Designing a minibinder against a BrnT family toxin

The binder covers a largely nonpolar surface of a BrnT family toxin from Pseudomonadota, formed by a helix near the target's C-terminus and the neighbouring strands and loops. No experimental measurements lie behind this account: structures and binding effects alike are computed predictions.

Target sequence: MGEKIAGFDWDEGNWPKCGKHGVSLDEIEQVLRHMTFRIPDPNPGETRYRTAGRAPDGRIVFIVYTHRERDGYIYLRLISARHMHDKEVRAYEQIEKAMAKPADG

Starting binder, 64 residues: SSERERLIVRRILSIAGESASSDARIKAFMNDELSDAEKRIARRIIRPIYFIFLGPSAFEPLFQ

Co-folded model of the target and the binder:
Amino acid sequence: MGEKIAGFDWDEGNWPKCGKHGVSLDEIEQVLRHMTFRIPDPNPGETRYRTAGRAPDGRIVFIVYTHRERDGYIYLRLISARHMHDKEVRAYEQIEKAMAKPADG
Amino acid sequence: SSERERLIVRRILSIAGESASSDARIKAFMNDELSDAEKRIARRIIRPIYFIFLGPSAFEPLFQ
């Protein structure tokens, strides 16, 4: 993700509603700032993306988000966030391991 | 993982991230650019991607 993100788009339409699964706003923003990939949602009326990443406590967060443009800048707008289930964690770790650089030795 | 493995994974993620309809392009990448050993690497990564993000049944033929 090479685009410059100006910030996040929060209002009563998505918060605290999107916090209902126990992922904090700070965790969501940290995962989104460090995302390394996104995959489009198949059938949105607006373009939405799916991504995932580790929160500071090590749990993996699954995120759906969209873009909002204001004054020529791109803001990320959360649609949903949750922690991954155990089966999803195991699958995600396969992807993560495959992308990891070898440790210096 | 090796540099080649990371390249393969990044290419698959890039193709999947370009559009919601990426199956044919992933198949073409695998068939045209990967050895049999590299296809096994790709299959290990495609299954988790689909399980988490897309849906596994769309890629069952790629694993045969």

Initially, the binder's helix 1 lies against target F37, I39 and M99, while its helix 3 meets target F62, A91, I95 and their neighbours. Each step mutates the best design so far and is compared with it.

Step 1. Binder I49, in helix 3, rests against target I95. Is the binder improved by I to E at position 49? Prediction: it appears not; binding worsens greatly. The variant has no reliable placement on the target, probably because a charged carboxylate is costly to bury among nonpolar side chains.

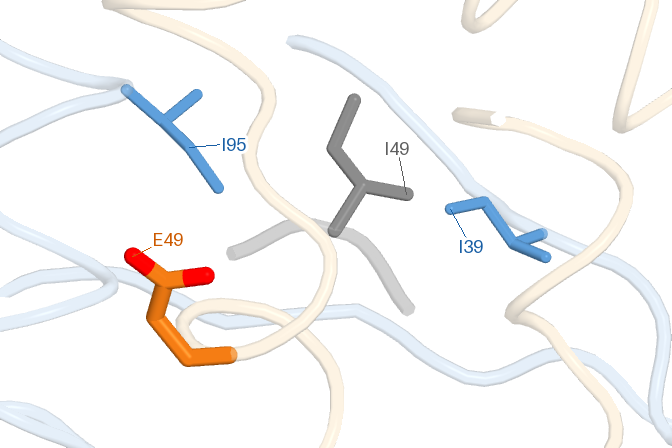
I to E at position 49, overlaid on the earlier pose, with the old side chain gray, the new one orange and target I39 and I95 blue. Throughout, dashed lines are the polar contacts of just the one model drawn; the text counts only contacts that most of the models share.

Step 2. Binder G17, in helix 1, grazes target R38, I39 and P40. Does G to V at position 17 improve, impair or maintain binding? Prediction: it likely impairs it severely. Again no dependable pose emerges. Glycine may allow a close approach that a branched side chain obstructs.

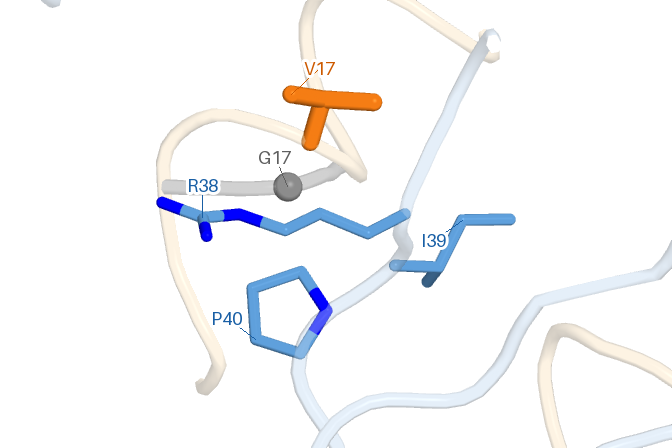
G to V at position 17, beside target R38, I39 and P40.

Step 3. Binder P48, in helix 3, touches target A91, Q94 and I95. True or false: P to L at position 48 leaves binding about equal? Prediction: false; the variant binds better, and the mutation is kept. Leucine meets the same three residues, perhaps fitting them more fully while steadying its own helix. Binder I49 shifts from target I95 to I39, and binder F59 reaches target R50, although binder A16 and I45 lose their packing.

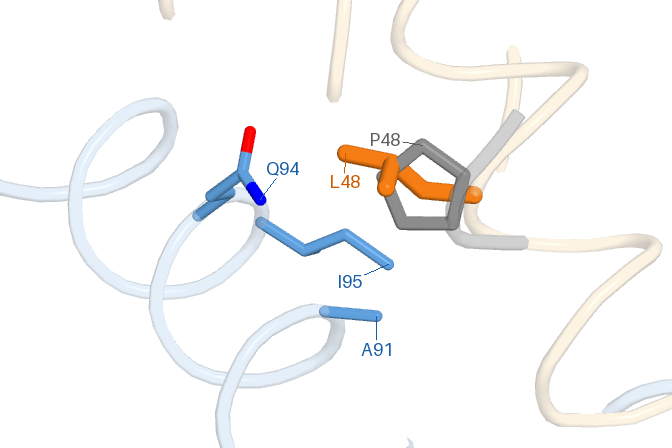
P to L at position 48, with target A91, Q94 and I95.

Step 4. Binder F63, in the tail, lies against target S80. Is F to Y at position 63 an improvement? Prediction: no, it is on par. Tyrosine only brushes target N43 and I79, suggesting that this ring contributes little.

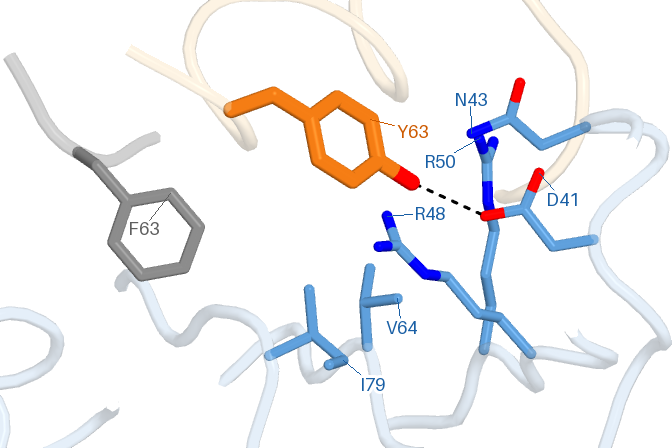
F to Y at position 63, with the old binder overlaid on the new pose near target N43, R50 and I79.

Step 5. Binder E5, in helix 1, skims target A98, while binder I52, in helix 3, sits against target F62, A91 and Y92. Does E to L at position 5 with I to M at position 52 weaken the interaction? Prediction: yes, greatly. L5 settles on target A98, but M52 trades target F62 for I95, and binder F59 leaves target R50. Flexible methionine may fit this aromatic site poorly, though the two mutations are not separated.

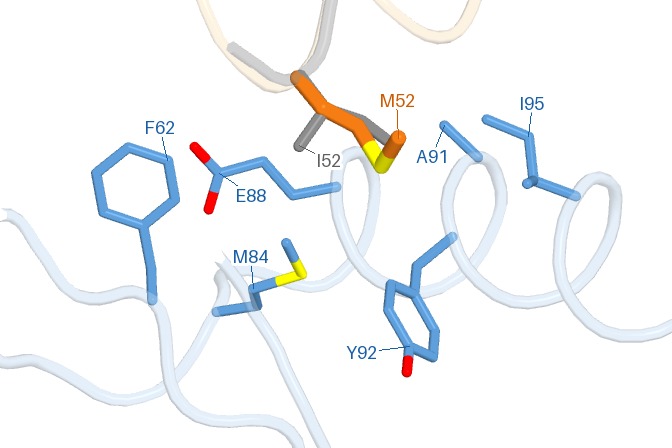
I to M at position 52, among target F62, A91, Y92 and I95.

Step 6. Binder R6, in helix 1, hydrogen-bonds to the target's M99 backbone and leans on M99 and K101. Binder L62, in the tail, touches target F62, S80 and R82. Is the binder improved by R to K at position 6 with L to M at position 62? Prediction: it appears not; binding worsens. K6 moves to target A98 and the A100 backbone, while M62 holds no lasting contact. Either change could be responsible.

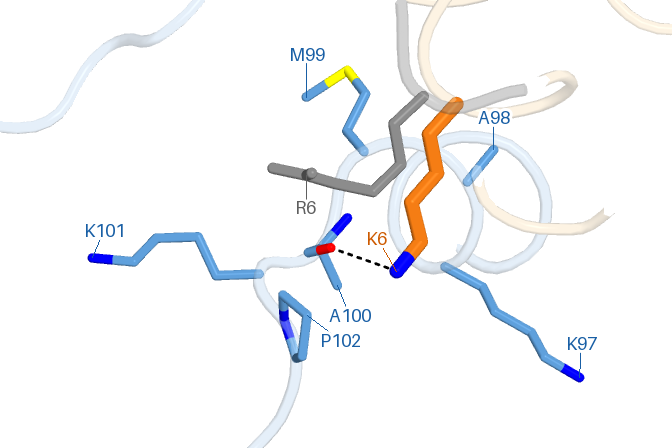
R to K at position 6, beside target A98 to K101.

Step 7. Binder E3, in helix 1, grazes target P102, and binder R6 holds target M99 and K101. Do E to M at position 3 and R to K at position 6 improve, impair or maintain binding? Prediction: they likely impair it. M3 rests on target P102, but K6 merely brushes target A98. Two setbacks now share this lysine, which suggests, without isolating it, that positive charge alone cannot replace arginine.

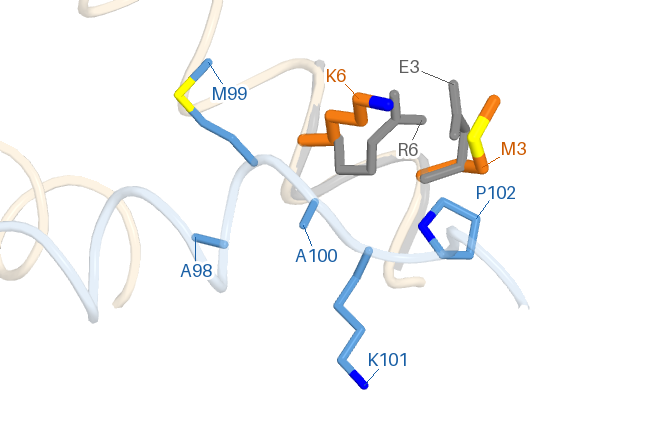
R to K at position 6 and E to M at position 3, near target A98 to P102.

Step 8. Binder S1 now has no lasting target contact, and binder I45, in helix 3, only skims target A98. True or false: S to R at position 1 with I to L at position 45 leaves binding about equal? Prediction: false; the variant binds worse. R1 finds no partner, while L45 presses on target I95. That might disturb the fit between the helices, but the contacts give no clear explanation.

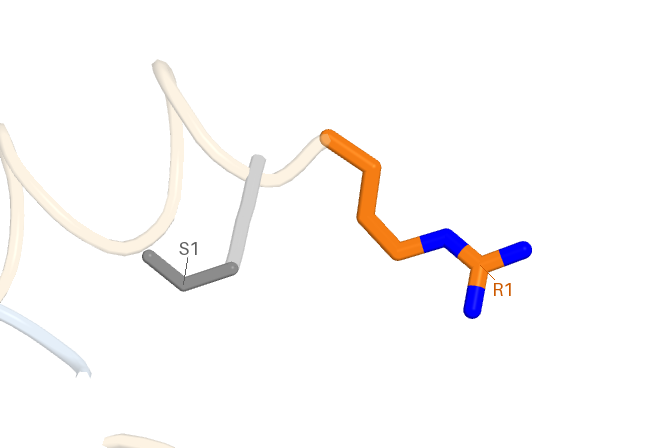
S to R at position 1, with the old binder overlaid on the new pose and no target residue nearby.

Step 9. Binder R44, in helix 3, hydrogen-bonds to target Q94, and binder F63 touches target S80. Is R to K at position 44 with F to M at position 63 an improvement? Prediction: no, it is on par. Lysine, also a long hydrogen-bond donor, keeps the link to Q94. M63 lets go of the target at no apparent cost.

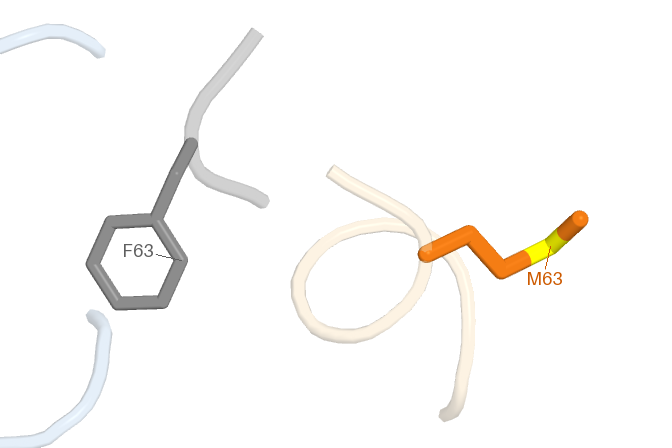
F to M at position 63, with the old binder overlaid on the new pose and no target residue nearby.

Step 10. Binder L48 sits on target A91, Q94 and I95, and binder L62 on target F62, S80 and R82. Does L to F at position 48 with L to E at position 62 weaken the interaction? Prediction: yes, it does. The pose shifts: F48 reaches toward target F62, M84 and Y92, E62 disengages, and binder R6 and F51 lose their packing on target M99 and on K87 and A91, respectively. The bulkier ring, the new charge or both may displace the binder.

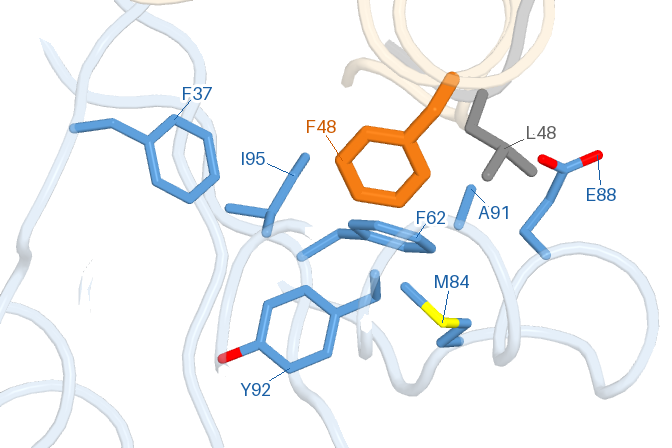
L to F at position 48, with the old binder overlaid on the new pose among target F62, M84, A91, Y92 and I95.

Step 11. Binder F59, in the tail, lies against target R50. Is the binder improved by F to L at position 59? Prediction: it appears not; binding is about the same. Leucine loses the contact, so the ring's meeting with arginine seems dispensable.

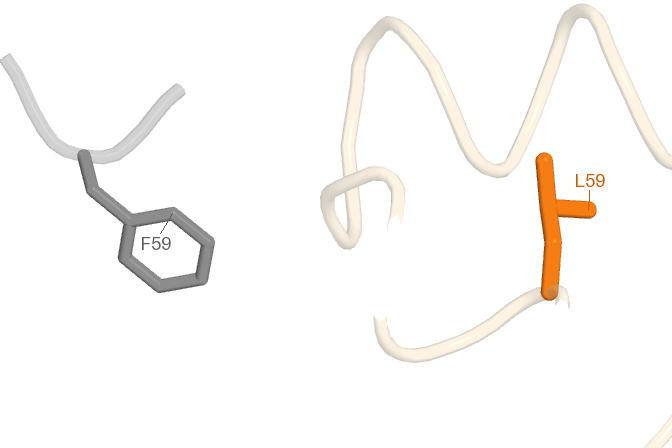
F to L at position 59, with the old binder overlaid on the new pose and no target residue nearby.

Step 12. Binder A20, in a loop, touches target P42, and binder F63 touches target S80. Do A to R at position 20 and F to Y at position 63 improve, impair or maintain binding? Prediction: they likely maintain it. R20 hydrogen-bonds to target T47 and the backbone of N43 and G45, while Y63 has no stable partner. Such peripheral bonds may simply replace bonds to water.

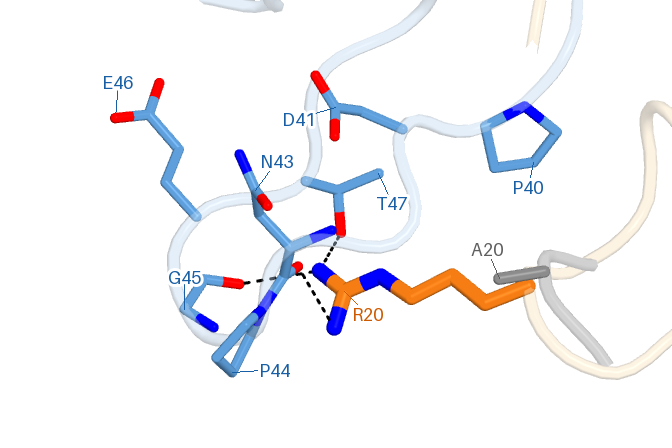
A to R at position 20, near target N43, G45 and T47.

Step 13. Binder A20 still rests on target P42. True or false: A to K at position 20 alone leaves binding about equal? Prediction: true, about equal. Lysine bonds to the same two backbone sites and leans on target T47. Immobilizing a long side chain may cancel whatever these contacts offer.

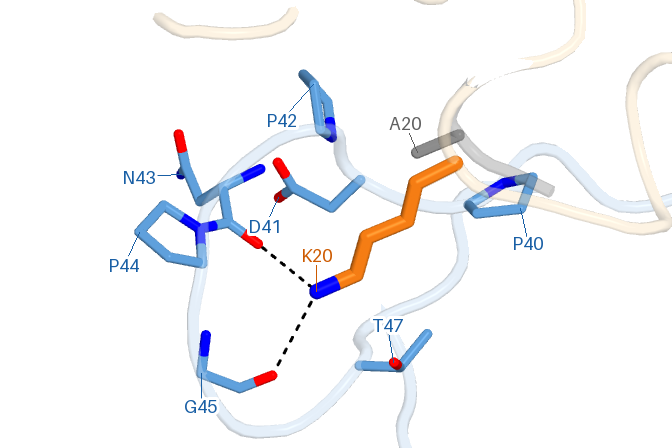
A to K at position 20, near target N43, G45 and T47.

Step 14. Binder E3 grazes target P102, and binder R6 holds target M99 and K101. Is E to D at position 3 with R to H at position 6 an improvement? Prediction: no, it is on par. D3 rests on target P102. H6 preserves arginine's contacts and adds a bond to the target's A100 backbone. Unlike lysine, histidine shares arginine's flat, nitrogen-bearing end, which may be what this site prefers.

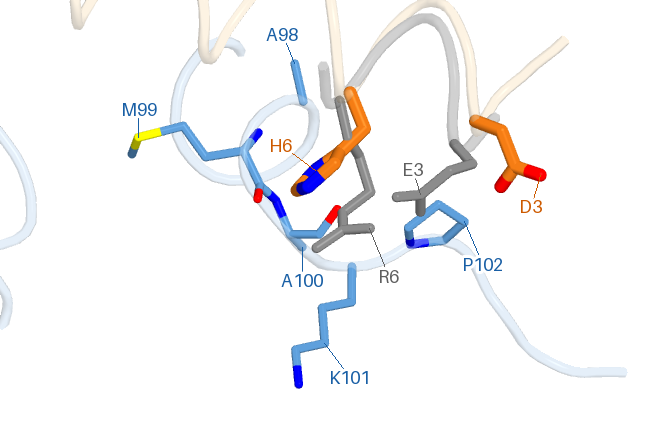
R to H at position 6 and E to D at position 3, beside target M99 to P102.

Step 15. Binder R10, in helix 1, has no lasting target contact, and binder I49 touches target I39. Does R to L at position 10 with I to V at position 49 weaken the interaction? Prediction: no, it tightens, and both mutations are kept. L10 packs against target M99, while V49 remains nonpolar and stays on target I39. Covering the methionine is a plausible source of the gain, but neither mutation is tested alone.

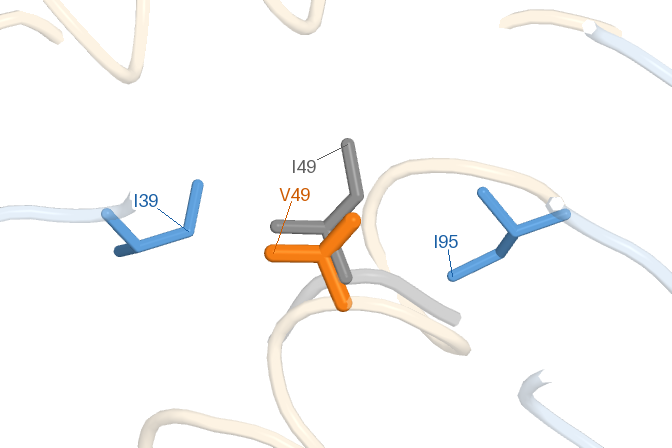
I to V at position 49, with target I39 and I95.

Step 16. Binder I45 still just skims target A98. Is the binder improved by I to M at position 45? Prediction: it appears not; binding worsens. Like leucine in step 8, methionine reaches target I95, and binder F51 gains target E88. Added contact need not help: both replacements lack isoleucine's branch near the backbone and may crowd I95.

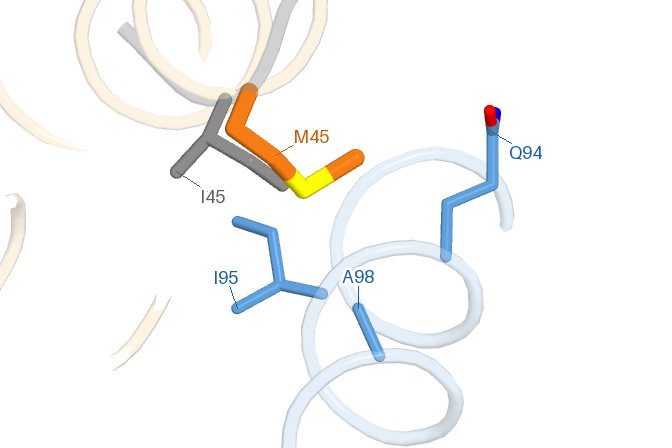
I to M at position 45, with target Q94, I95 and A98.

Step 17. Binder P56, in the loop after helix 3, has no regular target partner. Does P to E at position 56 improve, impair or maintain binding? Prediction: it likely maintains it. Glutamate also stays free, presumably in solvent, and neighbouring S57 loses its hydrogen bond to target E88 without evident penalty.

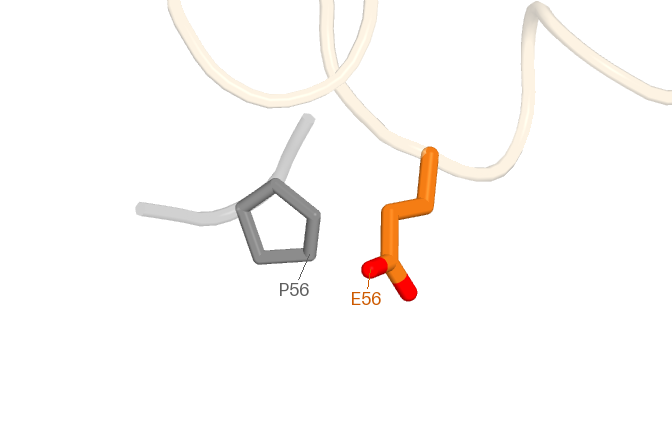
P to E at position 56, with the old binder overlaid on the new pose and no target residue nearby.

Step 18. Binder L48 remains on target A91, Q94 and I95. True or false: L to F at position 48 alone leaves binding about equal? Prediction: false; the variant binds worse. The ring meets the same residues and binder F51 gains target E88, but binder R44 loses its bond to target Q94. As step 10 hints, phenylalanine seems too bulky here.

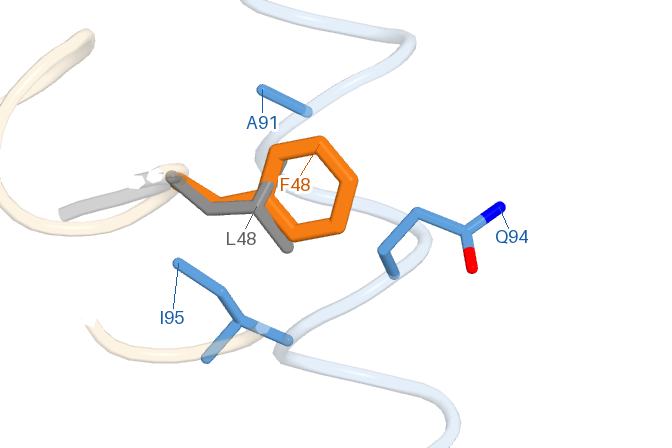
L to F at position 48, with target A91, Q94 and I95.

The best design overall comes from step 15 and carries R to L at position 10, P to L at position 48 and I to V at position 49. Its interface is modelled with confidence, and it is predicted to bind far better than the start.

Final binder: SSERERLIVLRILSIAGESASSDARIKAFMNDELSDAEKRIARRIIRLVYFIFLGPSAFEPLFQ

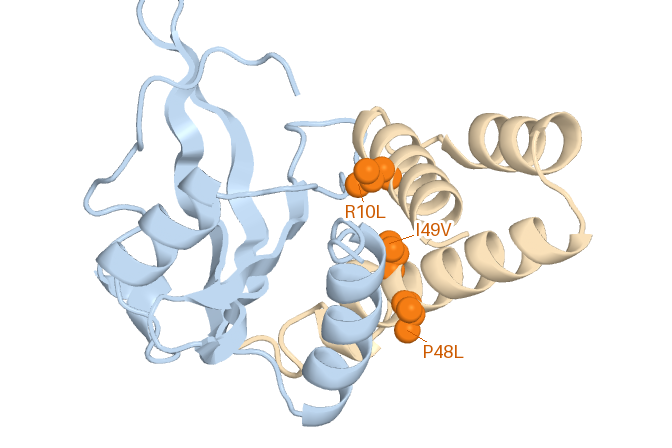
The final complex, with the target pale blue, the binder pale orange and the side chains that differ from the start as orange spheres.

What does this target want? The predictions favor well-fitted nonpolar side chains on the binder: leucine at 48 against target A91, Q94 and I95, valine or isoleucine at 49 against target I39, and probably isoleucine at 52 against target F62 and Y92 and leucine at 10 against target M99. Binder L13 and F53 also line the modelled interface, F53 spanning target F37, I39, R50 and F62, but neither is tested. Position 6 appears to suit arginine or histidine, bonded to the target's M99 backbone.

The predictions favor keeping glycine at 17 and isoleucine at 45, and avoiding glutamate at 49 and phenylalanine at 48. Lysine at 6, methionine at 52 and replacements of binder L62 are suspect, though seen only in pairs. Positions 20, 44, 56, 59 and 63 tolerate the mutations tried, and extra hydrogen bonds at the rim bring no predicted gain.